The starting design is a nanobody (VHH) modelled against a TIGR02450 family Trp-rich protein from Pseudomonadota. Every structure and outcome here is a computed prediction, and none comes from an assay.

Target: MKIQGKQQKLIGSKWTAGSPRNKEKHFELIDTRKADTNRSIIHTLRSVMSGITYHVTHSELQDTKKWRRGWQ

Starting nanobody: QVQLQESGGGTVQPGGSLKLSCSAAPESFNNFLGFGWFRQAPGQEREFVAGIDVLGPNTYYADSVKGRFTISRDNAMNAVYLQMNSVKAEDTAVYYCAAREEDGEVDKPEDYDYWGQGTQVTVSS

Predicted starting complex, target first:
Amino acid sequence: MKIQGKQQKLIGSKWTAGSPRNKEKHFELIDTRKADTNRSIIHTLRSVMSGITYHVTHSELQDTKKWRRGWQ
Amino acid sequence: QVQLQESGGGTVQPGGSLKLSCSAAPESFNNFLGFGWFRQAPGQEREFVAGIDVLGPNTYYADSVKGRFTISRDNAMNAVYLQMNSVKAEDTAVYYCAAREEDGEVDKPEDYDYWGQGTQVTVSS
Repeated sequence: MKIQGKQQKLIGSKWTAGSPRNKEKHFELIDTRKADTNRSIIHTLRSVMSGITYHVTHSELQDTKKWRRGWQ
Repeated sequence: QVQLQESGGGTVQPGGSLKLSCSAAPESFNNFLGFGWFRQAPGQEREFVAGIDVLGPNTYYADSVKGRFTISRDNAMNAVYLQMNSVKAEDTAVYYCAAREEDGEVDKPEDYDYWGQGTQVTVSS
């Protein structure tokens, strides 16, 4: 498969905040889990600058005004 | 209780075009990490055709369809599409839509959790 080597896995993926807060612009996605109560998907992003982790919902991470895949 | 529903299959002449659709209920659609199209001709194993990631939408294609087929998503319609252009006789197969809830290999059928029933595409003169 020619494009198999270009697949970008979700764990370890790099993300850019569209409106950075506390000077935190670049993040790494370190975990993805389904919530027990409503089975919604929650992602854990770690700020590159601070090391602080944040929980981001699946629908929020899909919002390209809030998040862009890749460090930009 | 996830149900994927394919539509748009049929008969098309070589060199022609056809658009396949795959839909799911809105609450199900929002919980997937990726979608794929696979196809199966009689006597053959299910073959990867195209895939799309939900997050930071990257698309992936089998070499045999690259440049001819396009996968896309429409979140408002809760749908995934496969635009098939410049079709060839070897594209004749049952086409299946699949969805995965986990971070898996885009081209491996075993990494997909939910499958549609399939829609027949026949390329015939």

Numbering runs sequentially along each chain, with no antibody scheme. The binder's L55, in CDR2, nestles among target L10, W15, H43, H58, L61 and Q62, while L33 in CDR1 rests on target L10 and I41. Binder Y60 and much of CDR3 lie along the target's lysine-rich N-terminal loop, and binder E101 pairs with target K34.

## Mutant 1

N31→D + Y60→V + D103→N is predicted to be severely damaging, and no reliable pose emerges. Binder N31 only grazes the target, but Y60 lies against target I3 and Q7 and hydrogen-bonds to the Q8 backbone, while D103 bonds to the backbone of target L10 and I11. Losing either the ring or the carboxylate could be costly, though their effects can't be separated here.

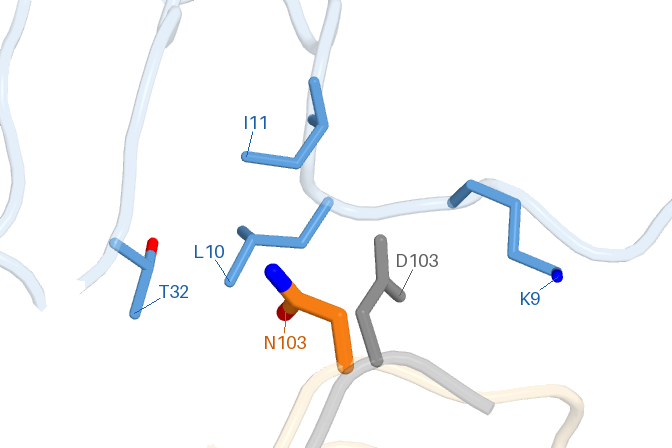
D103→N laid onto the parent pose near target K9, L10, I11 and T32, with the old side chain gray, the new one orange and target residues blue. Dashes in these pictures mark polar contacts in a single prediction; the text counts only contacts that most of the models share.

## Mutant 2

N31→S is predicted to be tolerated, with no real change. This CDR1 asparagine brushes target R39, S40, I41 and H58, and serine makes similarly faint contact with K34, R39 and I41. Elsewhere, binder D53 gains a salt bridge to target R69 and binder E101 stops packing against target K34. Position 31 seems peripheral, and the parent sequence stays.

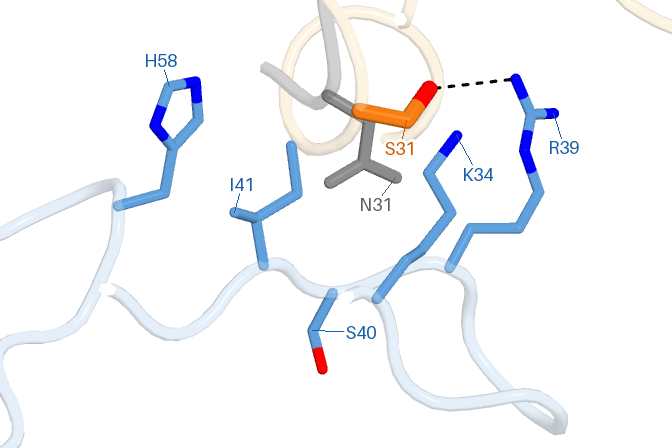
N31→S beside target K34, R39, S40, I41 and H58.

## Mutant 3

L33→F + G56→Y + V106→H + D107→I is expected to reduce affinity, and its placement is uncertain. In the parent, L33 sits on target L10 and I41, V106 holds target Q7 through packing and a backbone hydrogen bond, and G56 and D107 hardly reach the target. Three new rings may crowd the interface, but no single mutation can be blamed.

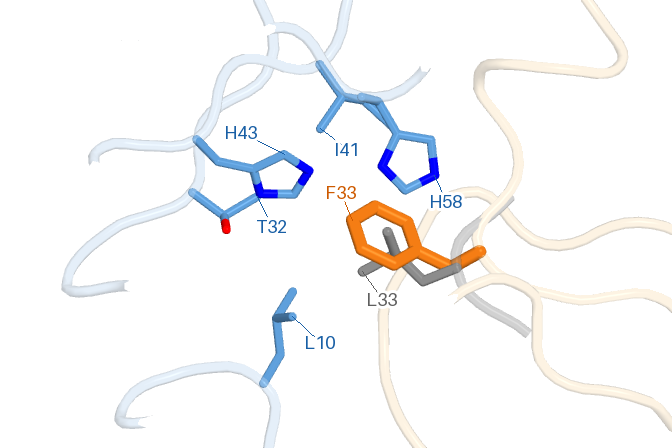
L33→F among target L10, T32, I41, H43 and H58.

## Mutant 4

D107→S should leave predicted affinity about where it is. The CDR3 aspartate only skims target M1 and Q4, and serine finds no lasting partner. The charge appears dispensable in this pose, but the mutation isn't carried forward.

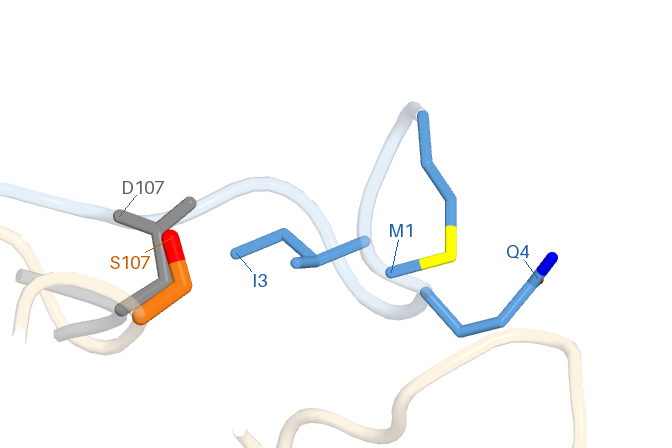
D107→S near target M1, I3 and Q4.

## Mutant 5

E101→D is predicted to be advantageous and gives the new parent sequence. Glutamate at this CDR3 position packs against target K34 and forms a salt bridge with it. Aspartate keeps both contacts and adds a bridge to target R39. Being one methylene shorter probably places the carboxylate where both basic side chains can reach it.

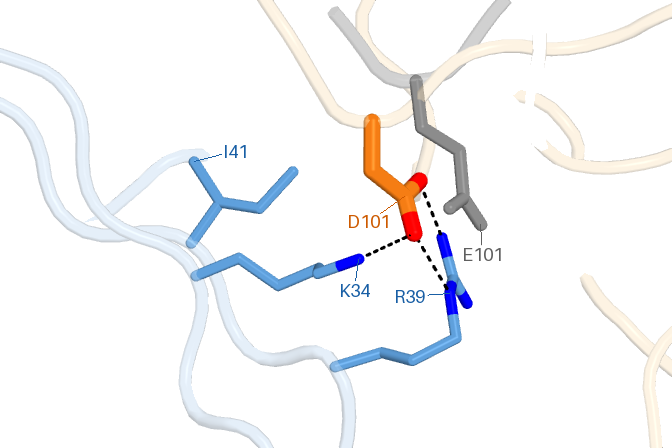
E101→D with target K34, R39 and I41.

## Mutant 6

Affinity is expected to fall with Y60→H, so the parent is kept. The CDR2 tyrosine covers target I3 and Q7 and bonds to the Q8 backbone, whereas histidine packs only against K6. Binder D107 also loses the contact it has with target I3 in this parent, and a new hydrogen bond from binder R73 to target Q62 doesn't compensate. A smaller, more polar ring probably covers this loop less well.

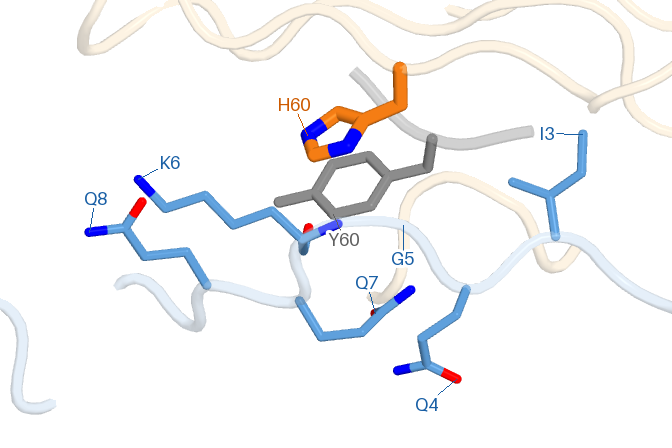
Y60→H along target I3, Q4, G5, K6, Q7 and Q8.

## Mutant 7

G104→R + E105→Q + D107→K is expected to reduce affinity sharply. R104 keeps the backbone hydrogen bond to target Q7, but Q105 gives up the salt bridge to target K9, and K107 no longer touches target I3. The pose shifts, separating binder K66 from target Q4 and breaking the backbone bond from binder V106 to target Q7. Together the mutations remove two acids and add two bases in CDR3, a likely mismatch for a lysine-rich surface.

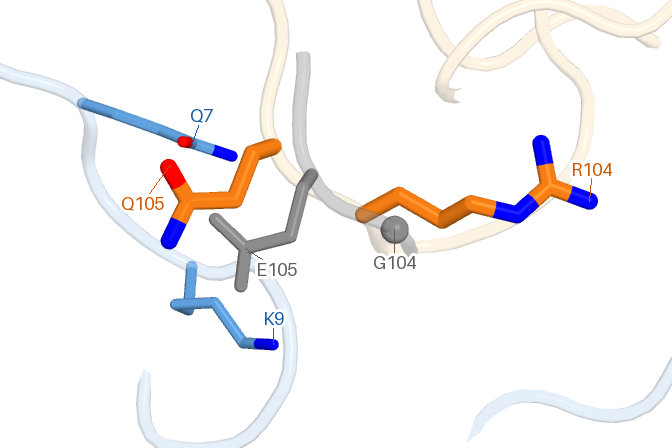
E105→Q and G104→R near target Q7 and K9.

## Mutant 8

The prediction for F32→D is heavily damaging, with no dependable pose. This CDR1 residue bonds to target H58 through its backbone, which aspartate could also do, so the contact doesn't explain the loss. The phenyl ring may help shape the loop.

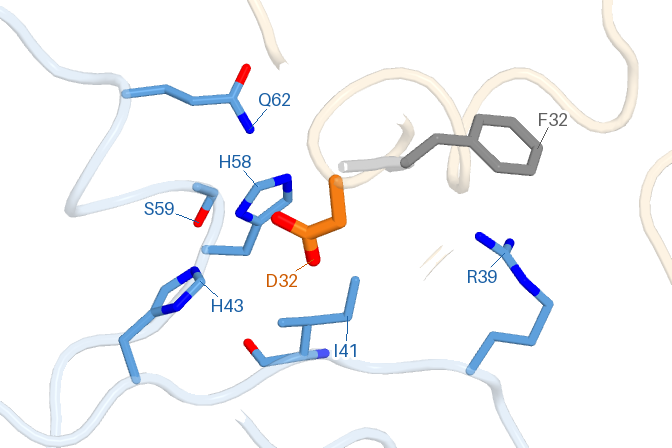
F32→D laid onto the parent pose near target R39, I41, H43, H58, S59 and Q62.

## Mutant 9

N58→L + D103→I + G104→L is predicted to be very damaging, and the binder can't be placed reliably. Binder N58 is only loosely near target Q8 and R69. However, D103 lies against target K9, L10 and I11 and bonds to the backbone of the last two, while G104 makes a backbone bond to target Q7. Isoleucine has no side-chain hydrogen-bonding groups, and leucine restricts a backbone more than glycine does, so either could contribute.

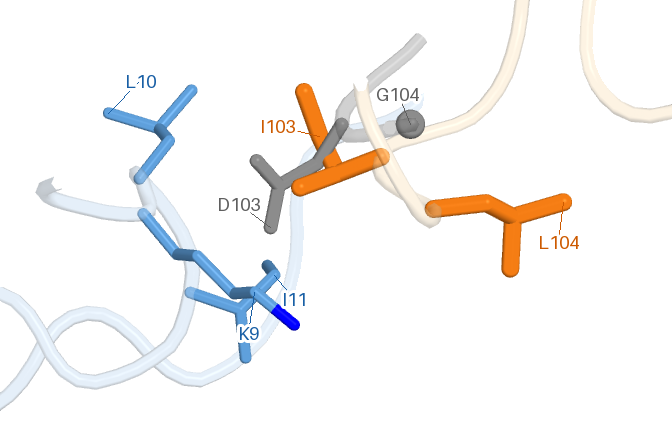
D103→I and G104→L beside target K9, L10 and I11.

## Mutant 10

N31→D + N58→R + Y60→F + D107→S is expected to enhance affinity and becomes the parent sequence. Binder D31 stays peripheral. R58 bonds to the backbone of target Q7 and packs against target R69 despite their like charges. F60 trades tyrosine's contacts for packing on target K6 and Q8, and S107 leaves target I3 to hydrogen-bond with Q8.

The neighbors rearrange too. Binder Y61 gains a backbone bond to target Q4, and binder V106 moves its backbone bond from target Q7 to Q8. Binder E105 swaps its bridge to target K9 for packing on Q8, and binder G104 releases target Q7. The gain plausibly reflects this new grip on the N-terminal loop, and it belongs to the set as a whole.

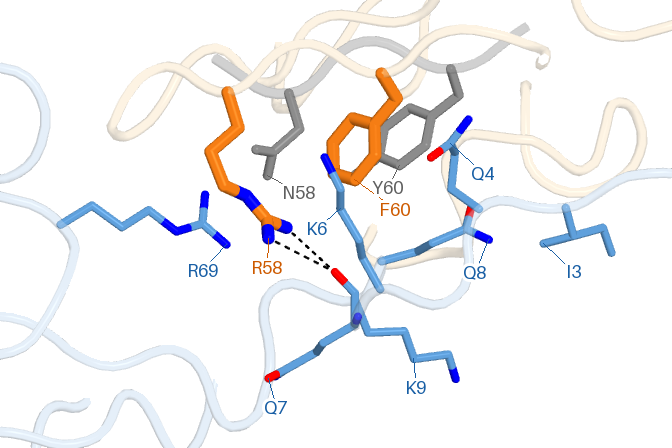
Y60→F and N58→R with target I3, Q4, K6, Q7, Q8, K9 and R69.

## Mutant 11

F29→L is predicted to be strongly damaging and yields no trustworthy pose. Binder F29 has no persistent contact with the target, so the interface offers no explanation. Its ring may support the CDR1 fold from within.

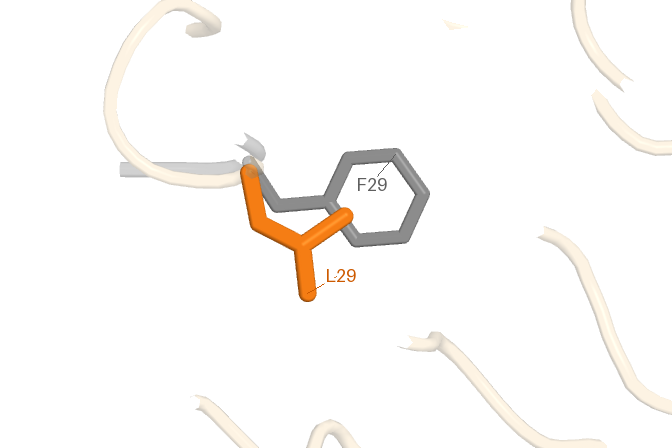
F29→L laid onto the parent pose, with no target residue close enough to draw.

## Mutant 12

A large drop in affinity is expected for F29→L + V54→I + K108→R, again without a settled pose. Of the three parent residues, only V54 steadily touches the target, at Q62. Since F29→L has a similar effect alone, this says little about the other two mutations.

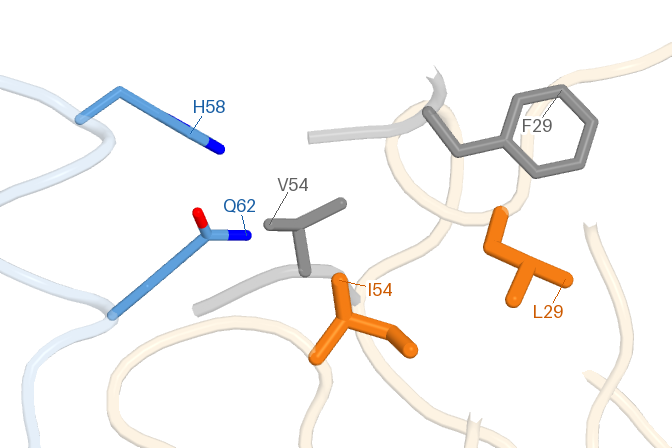
V54→I and F29→L, with target H58 and Q62.

## Mutant 13

D53→N + L55→K + D101→T + D103→N is predicted to be highly damaging, leaving no credible pose. In the parent, D53 bridges to target R69, D101 bridges to target K34 and R39, and D103 grips the backbone of target L10 and I11. All three charges vanish, and lysine replaces the leucine seated among target L10, W15 and L61. Any of these changes could matter.

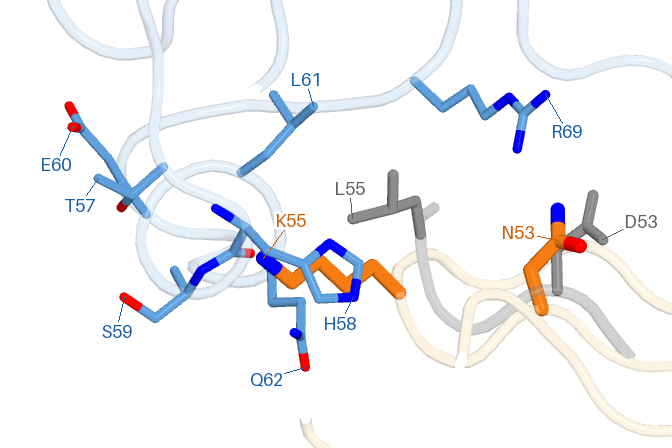
L55→K and D53→N laid onto the parent pose near target T57, H58, S59, E60, L61, Q62 and R69.

## Mutant 14

S28→D is expected to reduce affinity greatly, and the pose becomes unreliable. This CDR1 serine has no stable target partner, so contacts don't account for the result. An altered loop shape is one possibility.

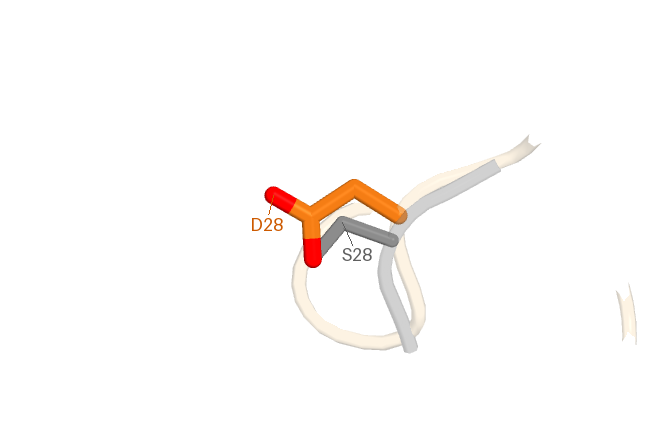
S28→D laid onto the parent pose, with no target residue close enough to draw.

## Mutant 15

G56→W is predicted to be damaging, and the parent stands. The CDR2 glycine scarcely meets target W15 and R69, whereas tryptophan packs against both, plus Q8, L10 and S13. Binder V2, D31 and F32 also pick up target R39. However, binder L55 loses target L10 and Q62, and binder R58 loses its bond to target Q7. The indole seems to win its contacts by displacing more useful ones.

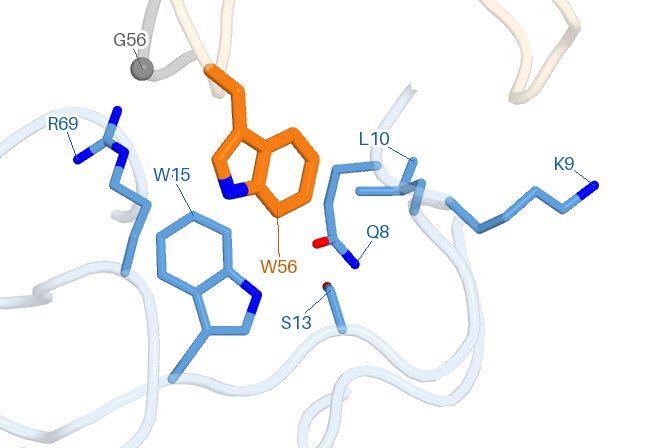
G56→W with the parent binder laid onto the new pose, near target Q8, K9, L10, S13, W15 and R69.

## Mutant 16

F35→V + V54→I + D113→S is predicted to be advantageous and is carried forward. Binder positions 35 and 113 have no steady target contact before or after, and I54 only brushes target H58 and Q62, where valine packs against Q62. The one gain is a salt bridge from binder E102 to target K34. The benefit may be indirect, and it can't be assigned to one mutation.

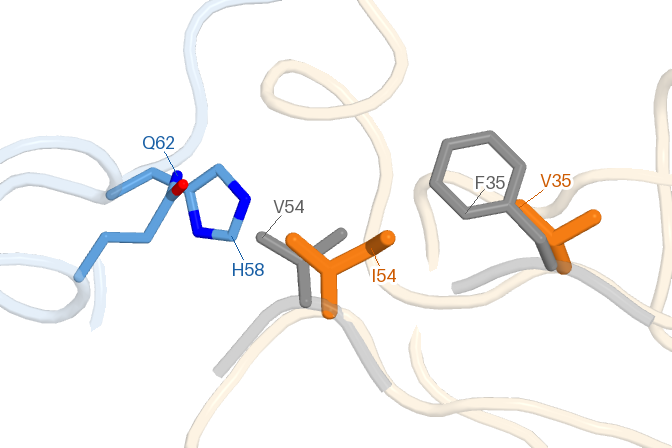
V54→I and F35→V, with target H58 and Q62.

## What the target wants

The best design is mutant 16, which has a confidently modelled interface and is predicted to bind far better than the start. It carries N31→D + F35→V + V54→I + N58→R + Y60→F + E101→D + D107→S + D113→S.

Final nanobody: QVQLQESGGGTVQPGGSLKLSCSAAPESFNDFLGVGWFRQAPGQEREFVAGIDILGPRTFYADSVKGRFTISRDNAMNAVYLQMNSVKAEDTAVYYCAARDEDGEVSKPEDYSYWGQGTQVTVSS

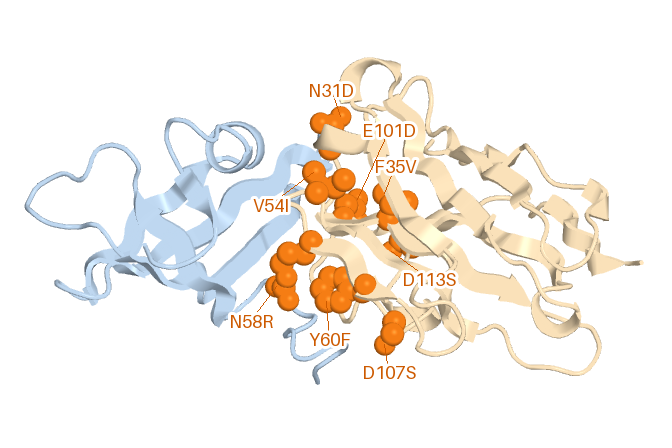
The final complex, with the target pale blue, the binder pale orange and side chains that differ from the start as orange spheres.

The predictions favor acids facing the target's basic residues. Binder D101 pairs with target K34 and R39, and is preferred over glutamate. Binder E102 also meets target K34, while binder E27 meets target R39 and binder D53 meets target R69.

They also favor keeping binder L33 and L55 on the hydrophobic surface around target L10, and D103 against the backbone of target L10 and I11, though none of these is mutated alone. Along the target's N-terminal loop, the preferred arrangement has a six-membered aromatic ring at binder position 60, with hydrogen bonds from binder R58, T59, Y61, V106 and S107.

The changes to avoid, on these predictions, are a bulky residue at binder position 56, histidine at 60 and a more positive CDR3. Binder S28, F29 and F32 are also best left alone, since the single mutation tried at each is predicted to be very damaging even though their side chains show little direct role at the interface.